A phenylalanine on a β-strand, with its flat, nonpolar ring, was the landmark of this site on a bacterial MaoC family dehydratase. Around it lay small and polar strand residues, a lysine, and loops bearing prolines.

Target sequence: MEGDGGGAAVGETYRRYWEDFHPGETLSYGEKRVTREEIVEFAREFDPQPFHLDDAAGAATHFGGLVASGWQSCGFAMRMLVDHVLRDSTSMGSPGVKSLRWLKPVRPGDTLHMHQTTLSTARHPHRRDIGFVNSRFEMLNQHDAVVLRMESGGMFLLRHPEAP

The starting design was a helical minibinder of 78 residues: DDDDVEDLSDEELVEYIEKKLKKKKKKALKKGKSTEKFLKITYKKIMKMVKKHGSPDMEYEADAMLYWAMVDYVEALQ

Modelled complex:
Amino acid sequence: MEGDGGGAAVGETYRRYWEDFHPGETLSYGEKRVTREEIVEFAREFDPQPFHLDDAAGAATHFGGLVASGWQSCGFAMRMLVDHVLRDSTSMGSPGVKSLRWLKPVRPGDTLHMHQTTLSTARHPHRRDIGFVNSRFEMLNQHDAVVLRMESGGMFLLRHPEAP
Amino acid sequence: DDDDVEDLSDEELVEYIEKKLKKKKKKALKKGKSTEKFLKITYKKIMKMVKKHGSPDMEYEADAMLYWAMVDYVEALQ
């Protein structure tokens, strides 16, 4: 039973609607501890480069040790986004990603969290119950350094489609 | 002008629409139109061409094209 996540009255079904995203506002959420075991497991399946599989192989590179696949880092960000924003929302999916940058390595023992800034919103000009949201997502480590930055968005239902 | 969209492939239609939307963006910016007014004009233009073209897949893509037009317009206003 979920609503807008931030303050729905007791007993209401919580849902995040288009109106709940405000341009210029930053949400902060999530806490993901990265383990060596999950890095290796993902790499074996999807990105089996030596520096994603083995500490010694990573140490022989400029990475200086084992590092997570950039694609796994996207998975960490996406899971925190789902858990803290989209699961409680009226999201209707996304047409894609405008930009994605891997800015710093992700390592065993890192603790990651998210900043989500709403960049713009607009109502659908024909479908009165739908609006667009475009956001910047930043994943930060335990030192508050940005390790991943992404711009993307999608459509959400309105809470009040009848409003002017 | 838009009477020939029936003969385009889906990929050619996307390119044609994008070209038309670039022109509409420039005109709307010059006239100082709000994002909301720009999206209304843009939606009408997209749907006219998509419906005349007739491919069901392109009707599905119309909202994606509108979303990207919003993102591009808001960025240009900054």

All structures here were computed, and every statement about binding is a prediction drawn from those models, not a measurement.

The landmark was target F132, and the binder laid its helix 3 across it, touching the ring with L66, Y67 and M70. On the same helix, D63 hydrogen-bonded to target H124, W68 lay against the target loop around P95, and E75 formed a salt bridge with target K98. From helix 2, binder L39, K40 and Y43 met the target loop around P125. Each new design was made by mutating the running best binder and was then compared with it.

## Design 1: K40I/L66F/V74S

On helix 2, K40 had rested against target P125. On helix 3, L66 had touched target H124, P125 and F132, and V74 had touched target S120. When K40I/L66F/V74S was introduced, the predicted verdict for binding was a large impairment, and the starting design stayed in place.

I40 and F66 kept the same partners, but S74 only grazed target S120, and binder M70 lost target A122. A bulkier ring at 66 may have disturbed nearby packing, although the three mutations could not be separated.

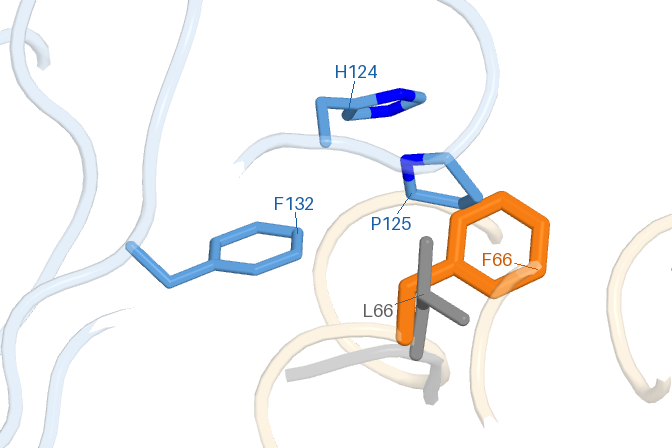
L66F beside target H124, P125 and F132, with the old side chain gray, the new one orange and target residues blue. Throughout, dashed lines are the polar contacts of just the one model drawn; the text goes by what most predictions agree on, which may be fewer bonds.

## Design 2: L39V/D63E/L66A

L39 had touched target P125, D63 had met target H124 and M155, and L66 had sat between the P125 loop and target F132. The prediction for L39V/D63E/L66A on the target was a severe impairment, so it was dropped.

The model could not place this binder reliably, leaving no new contacts to read. Shortening both leucines plausibly removed nonpolar packing, while the longer glutamate may have been poorly placed for the histidine hydrogen bond.

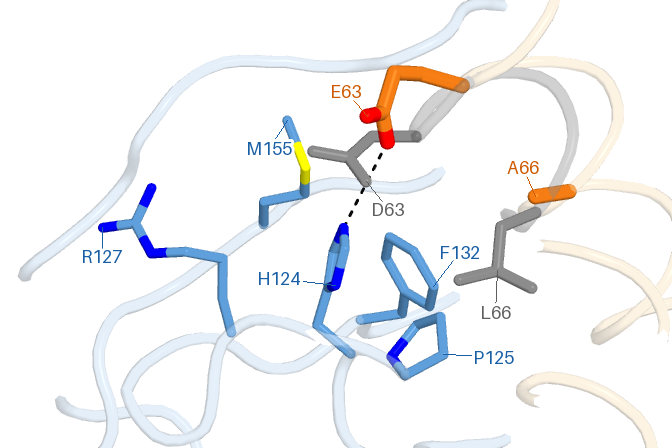
D63E and L66A with target H124, P125, F132 and M155.

## Design 3: L39M/M70W

L39 had reached only target P125, while M70 had lain over target T121, A122 and F132. The computed binding call for L39M/M70W was a gain, and this design became the running best.

M39 now also reached target A122 and F132. W70 kept the methionine's partners and added target S120, V133 and N134. Nearby, binder Y67 gained a hydrogen bond to the target V133 backbone but stopped packing against N134, and binder V74 eased away from target S120. A broad indole probably suits strands with such small side chains, though either mutation could have supplied the gain.

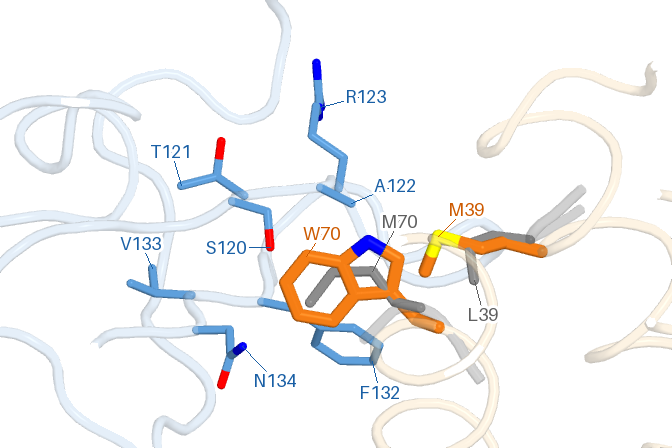
M70W and L39M with target S120, T121, A122, F132 and N134.

## Design 4: W68Y

W68, on helix 3, had lain along target P95, G96, V97 and K98. In the model, W68Y seemed to hurt binding badly, and the tryptophan was retained.

Y68 touched the same residues and even hydrogen-bonded to the backbone of target G96 and V97. However, binder L66 lost target H124, binder Y67 lost target G154, and binder E75 came close to the like-charged target E151. New hydrogen bonds must pay for the water they displace, and these apparently could not make up for a smaller ring and a shifted fit.

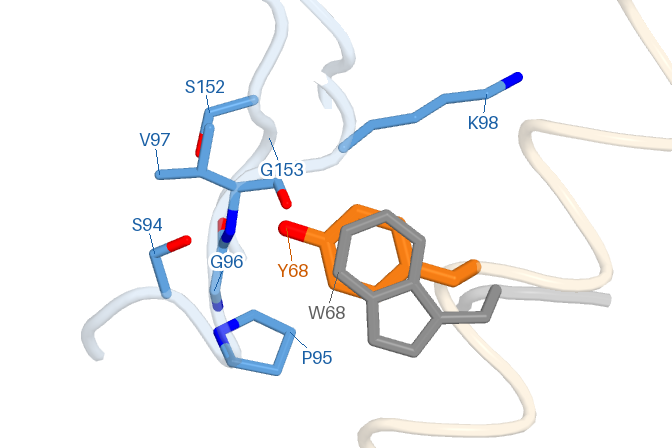
W68Y beside target P95, G96, V97 and K98.

## Design 5: Y67F/V71Y

Y67 had nestled among target P95, F132, G153 and G154, hydrogen-bonding to N134 and the V133 backbone. One turn along, V71 had touched target K98 and N134. Compared with the running best, the binder carrying Y67F/V71Y showed a large loss of predicted affinity and was set aside.

Lacking a hydroxyl, F67 made neither hydrogen bond. Y71 added one to target E151, and target K98 switched its salt bridge from binder E75 to D72. The missing hydroxyl was a likely cost, but the extra bulk at 71 may also have mattered.

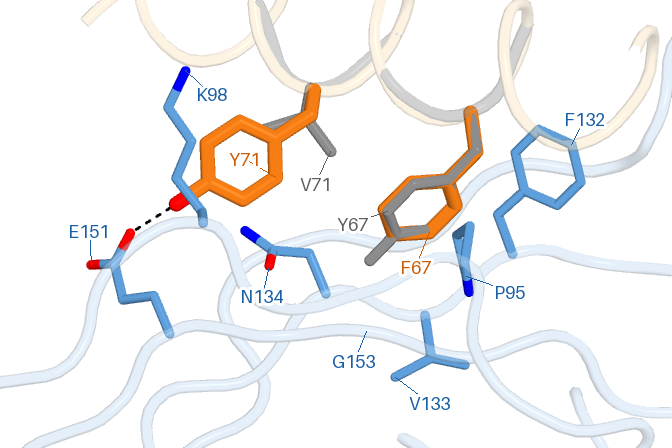
Y67F and V71Y with target P95, K98, F132, N134 and E151.

## Design 6: Y67D

This mutation changed Y67 alone, removing the ring that had lain against target P95 and F132. With the running best as the baseline, Y67D sharply lowered predicted affinity and was not kept.

No dependable bound structure emerged. Aspartate can accept hydrogen bonds, but it was probably too short to reach the tyrosine's partners, and its charge would be costly to bury among nonpolar neighbours.

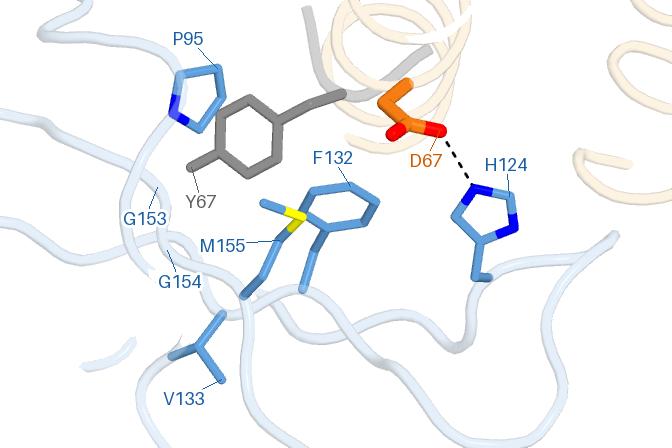
Y67D among target P95, F132, V133, G153 and G154.

## Design 7: W70R

W70 had covered the target strands from S120 to A122 and from F132 to N134. Once W70R was introduced, the modelled verdict for binding was a major impairment, so the tryptophan stayed.

The binder's position became uncertain. Arginine is also large, but it is flexible and charged, and this patch offered it no acidic partner. The position seemed to need a broad nonpolar surface as well as size.

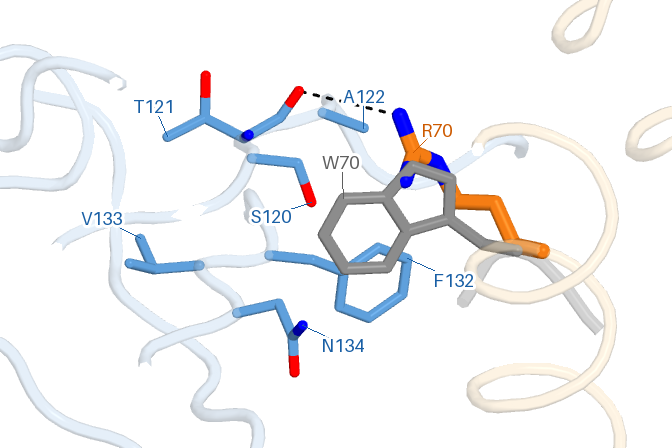
W70R over target S120, T121, A122, F132, V133 and N134.

## Design 8: K45Y

K45, on helix 2, had made no lasting contact with the target. K45Y was predicted to be a probable improvement in binding, and it joined L39M/M70W in the running best.

Y45 made no lasting contact either, while binder Y67 lost its touch on target G154 and its hydrogen bond to the V133 backbone. The contacts did not explain the gain; an effect on the binder's own fold was one possibility.

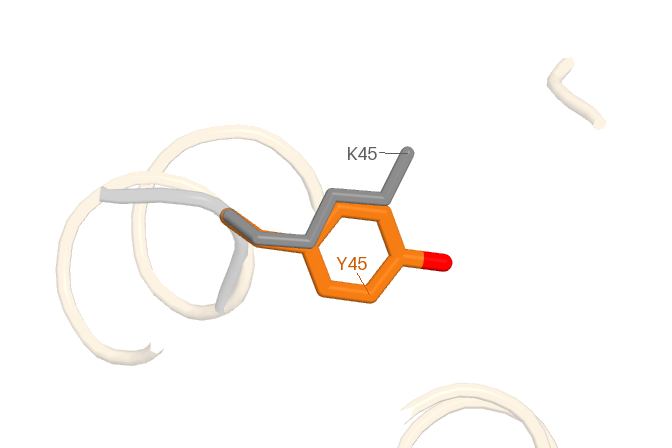
K45Y, with no target residue near enough to draw.

## Design 9: D10K/T42A/M65L

D10, T42 and M65 sat on helices 1, 2 and 3 respectively, none in steady contact with the target. The predicted binding call for D10K/T42A/M65L was essentially no change, and the running best stood.

The replacements also stayed off the target. Binder K40 lost its contact with target P125, hinting that this contact contributed little.

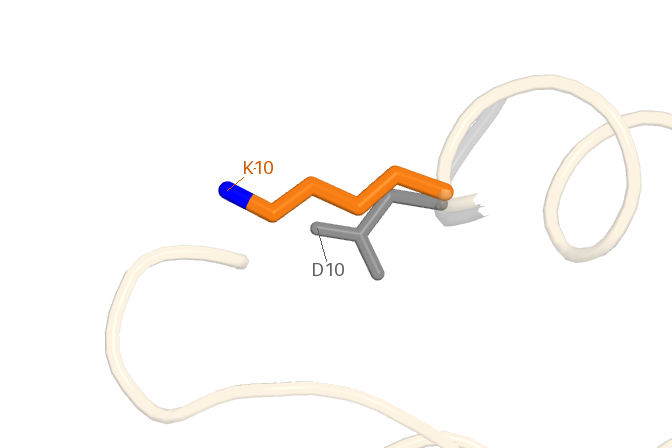
D10K, too far from the target for any of its residues to appear.

## Design 10: K40A/Y43N

On helix 2, K40 had touched target P125, and Y43 had spanned target H124, P125 and H126. According to the prediction, K40A/Y43N seemed to hurt binding, and it was discarded.

A40 scarcely reached the proline, and N43 kept the proline but lost the histidines. Aromatic rings pack well against both kinds of residue, so losing the tyrosine was the likelier cause, although it was never mutated alone.

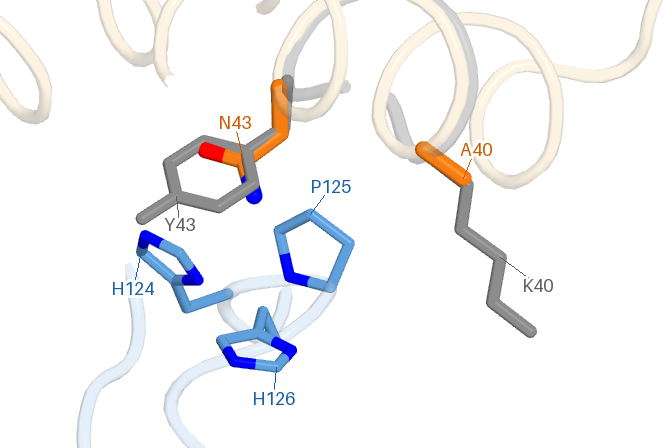
Y43N and K40A beside target H124, P125 and H126.

## Design 11: D7G/P56E

D7 and P56 lay in binder loops, and neither had engaged the target. In comparison to the running best, the binder carrying D7G/P56E showed about the same computed affinity and was not carried forward.

G7 and E56 likewise found no partners. Binder Y67 regained its hydrogen bond to the target V133 backbone, which suggested that this particular bond was not decisive.

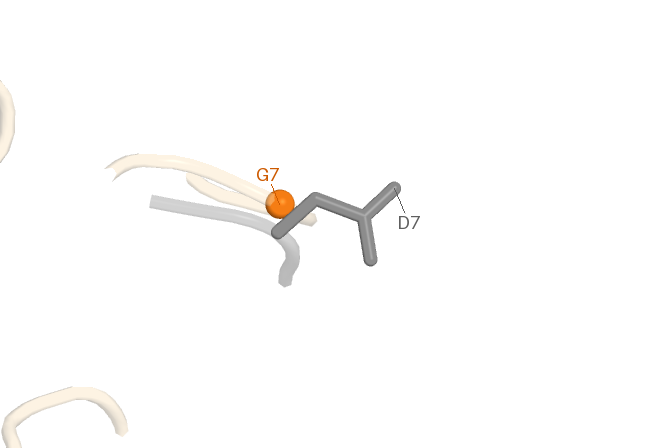
D7G, with no target residue within drawing distance.

## Design 12: L66N/Y67S/E75R

L66 and Y67 had both pressed against target F132, with the tyrosine hydrogen-bonding to target N134 and the G153 backbone. E75 had paired with target K98. Taking the running best as the baseline, L66N/Y67S/E75R greatly lowered expected affinity and was rejected.

The model found no trustworthy placement. Small polar residues probably stripped the centre of its nonpolar packing, while arginine would have set a positive charge opposite the target lysine.

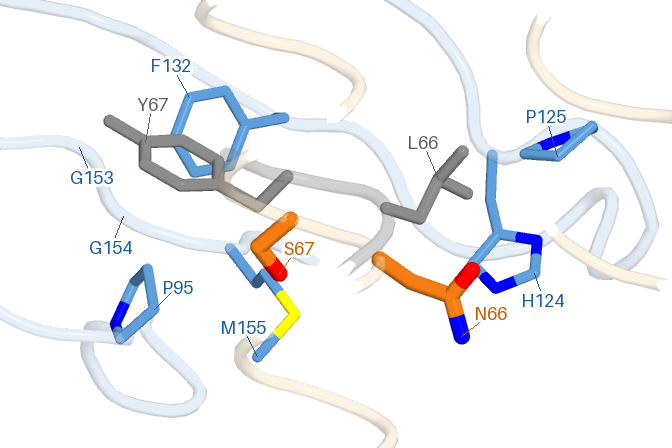
Y67S and L66N with target P95, H124, P125, F132 and G153.

## Design 13: M39L/Y67H/W70M

This design restored the starting residues at 39 and 70 and put histidine at 67. M39, Y67 and W70 had all touched target F132. When M39L/Y67H/W70M was introduced, the predicted verdict for binding was impairment, and the running best was unchanged.

L39 reached only target P125, and M70 fell short of target V133 and N134. H67 kept a ring against target P95 and F132 and a hydrogen bond to N134, though not the bond to G153. Undoing the earlier gain could account for the loss, so histidine's own effect remained unclear.

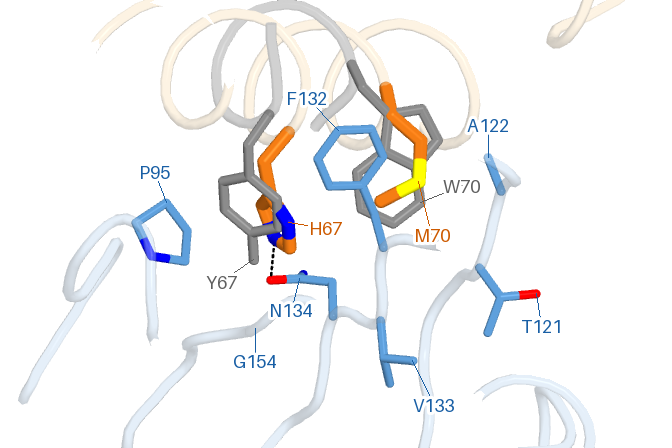
Y67H and W70M with target P95, A122, F132, V133 and N134.

## Design 14: D10K/T35V/V50M

D10 on helix 1, and T35 and V50 on helix 2, had no steady partners in the target. D10K/T35V/V50M came out as a probable improvement in modelled binding, and all three mutations entered the running best.

The new residues stayed off the target too, and the unchanged contacts offered no explanation. Helix packing or overall charge may have played a part. D10K had also appeared in the neutral design 9, but in different company, so no single mutation could be credited.

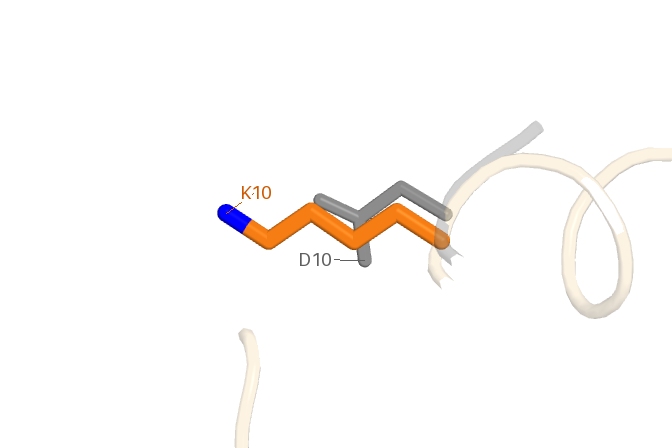
D10K in this design, with no target residue close enough to show.

## Design 15: M39D/Y67F/E75Q

M39 had touched target A122, P125 and F132, Y67 had hydrogen-bonded to target N134 and G153, and E75 had paired with target K98. The computed binding call for M39D/Y67F/E75Q was a heavy loss, and none of it was kept.

D39 retained only target P125, and F67 packed without hydrogen bonds. Q75 hydrogen-bonded to target K98 and E151, while binder D72 took over the salt bridge. As in design 5, the missing hydroxyl was a suspect, joined here by a charge placed beside a nonpolar patch.

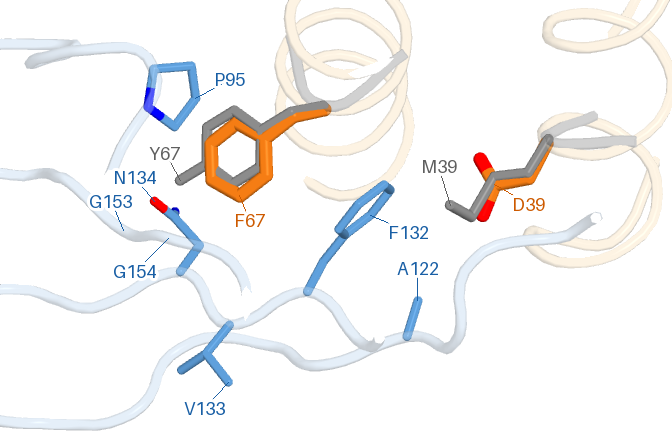
Y67F and M39D with target P95, A122, F132, N134 and G153.

## Design 16: D63N/A64P/V74I

Along helix 3, D63 had met target H124 and M155, A64 had brushed target P95, and V74 had brushed target S120. In the model, D63N/A64P/V74I seemed to hurt binding, so it was left behind.

N63 preserved the aspartate's contacts, P64 settled against target P95, and I74 still only skimmed target S120. Nothing there accounted for the loss. Proline lacks the backbone NH that a helix uses for hydrogen bonding, so it may have strained helix 3.

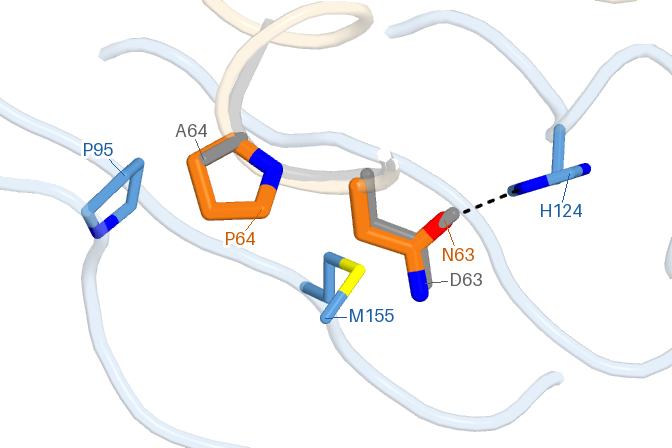
D63N and A64P beside target P95, H124 and M155.

## Design 17: V74A

V74, near the end of helix 3, had made only glancing contact with target S120. Compared with the running best, the binder carrying V74A showed a loss of predicted affinity, and valine was retained.

A74 no longer held any steady target contact. Even a light touch at the rim may have been useful, or the valine may have supported binder W70 one turn away.

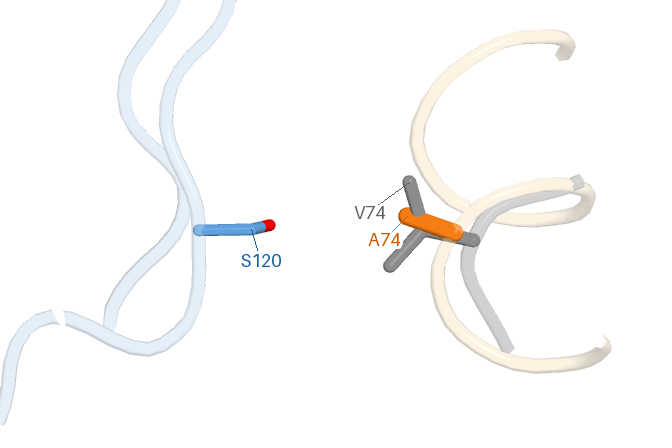
V74A near target S120.

## Design 18: L66W

L66 had fitted among target H124, P125 and F132. With the running best as the baseline, L66W steeply lowered computed affinity and was not adopted.

W66 kept target P125 and F132 but lost H124, against which binder D63 now packed. Binder M39 lost target A122, P125 and F132 altogether. The indole probably crowded out the methionine, in keeping with the poor showing of the design containing L66F.

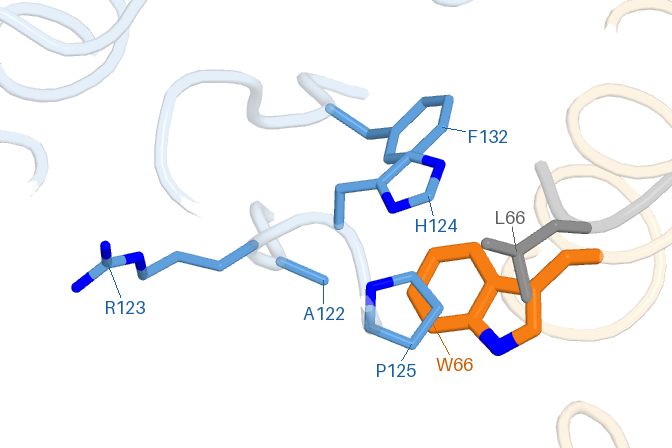
L66W with target A122, R123, H124, P125 and F132.

## What the predictions favored

Design 14 was the overall best. It carried D10K/T35V/L39M/K45Y/V50M/M70W and was predicted to bind far better than the starting design, with a confidently modelled interface.

Final sequence: DDDDVEDLSKEELVEYIEKKLKKKKKKALKKGKSVEKFMKITYKYIMKMMKKHGSPDMEYEADAMLYWAWVDYVEALQ

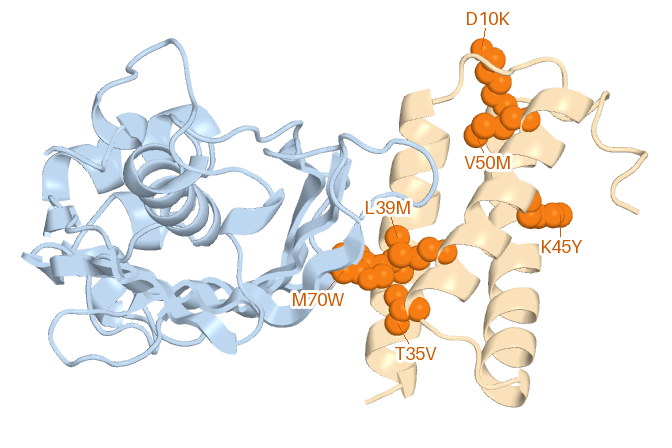
The whole final complex, with the target pale blue, the binder pale orange and side chains that differ from the start as orange spheres.

The predictions favored a binder that surrounded target F132 with closely fitted side chains. On helix 3, that meant a medium-sized leucine at 66, a tyrosine at 67 offering both a ring and a hydrogen bond to target N134, and a tryptophan at 70 spread over the strands. Tryptophan at 68 suited the target's P95 loop much better than tyrosine did. From helix 2, a long, flexible methionine at 39 reached target F132, and an aromatic ring at 43 covered the P125 loop.

At the edges, the best design kept a hydrogen-bonding partner for target H124 at 63, valines at 71 and 74, and an acid at 75 facing target K98, though of these only position 74 was tested alone. Some mutations away from the interface also helped, for reasons the contacts did not reveal.

The predictions disfavored charges at 67 and 70 and a smaller residue at 74. They also went against designs that included a charge at 39, a small polar residue at 43, no hydroxyl at 67, a proline within helix 3, or a side chain at 66 that was bulkier, smaller or more polar than leucine.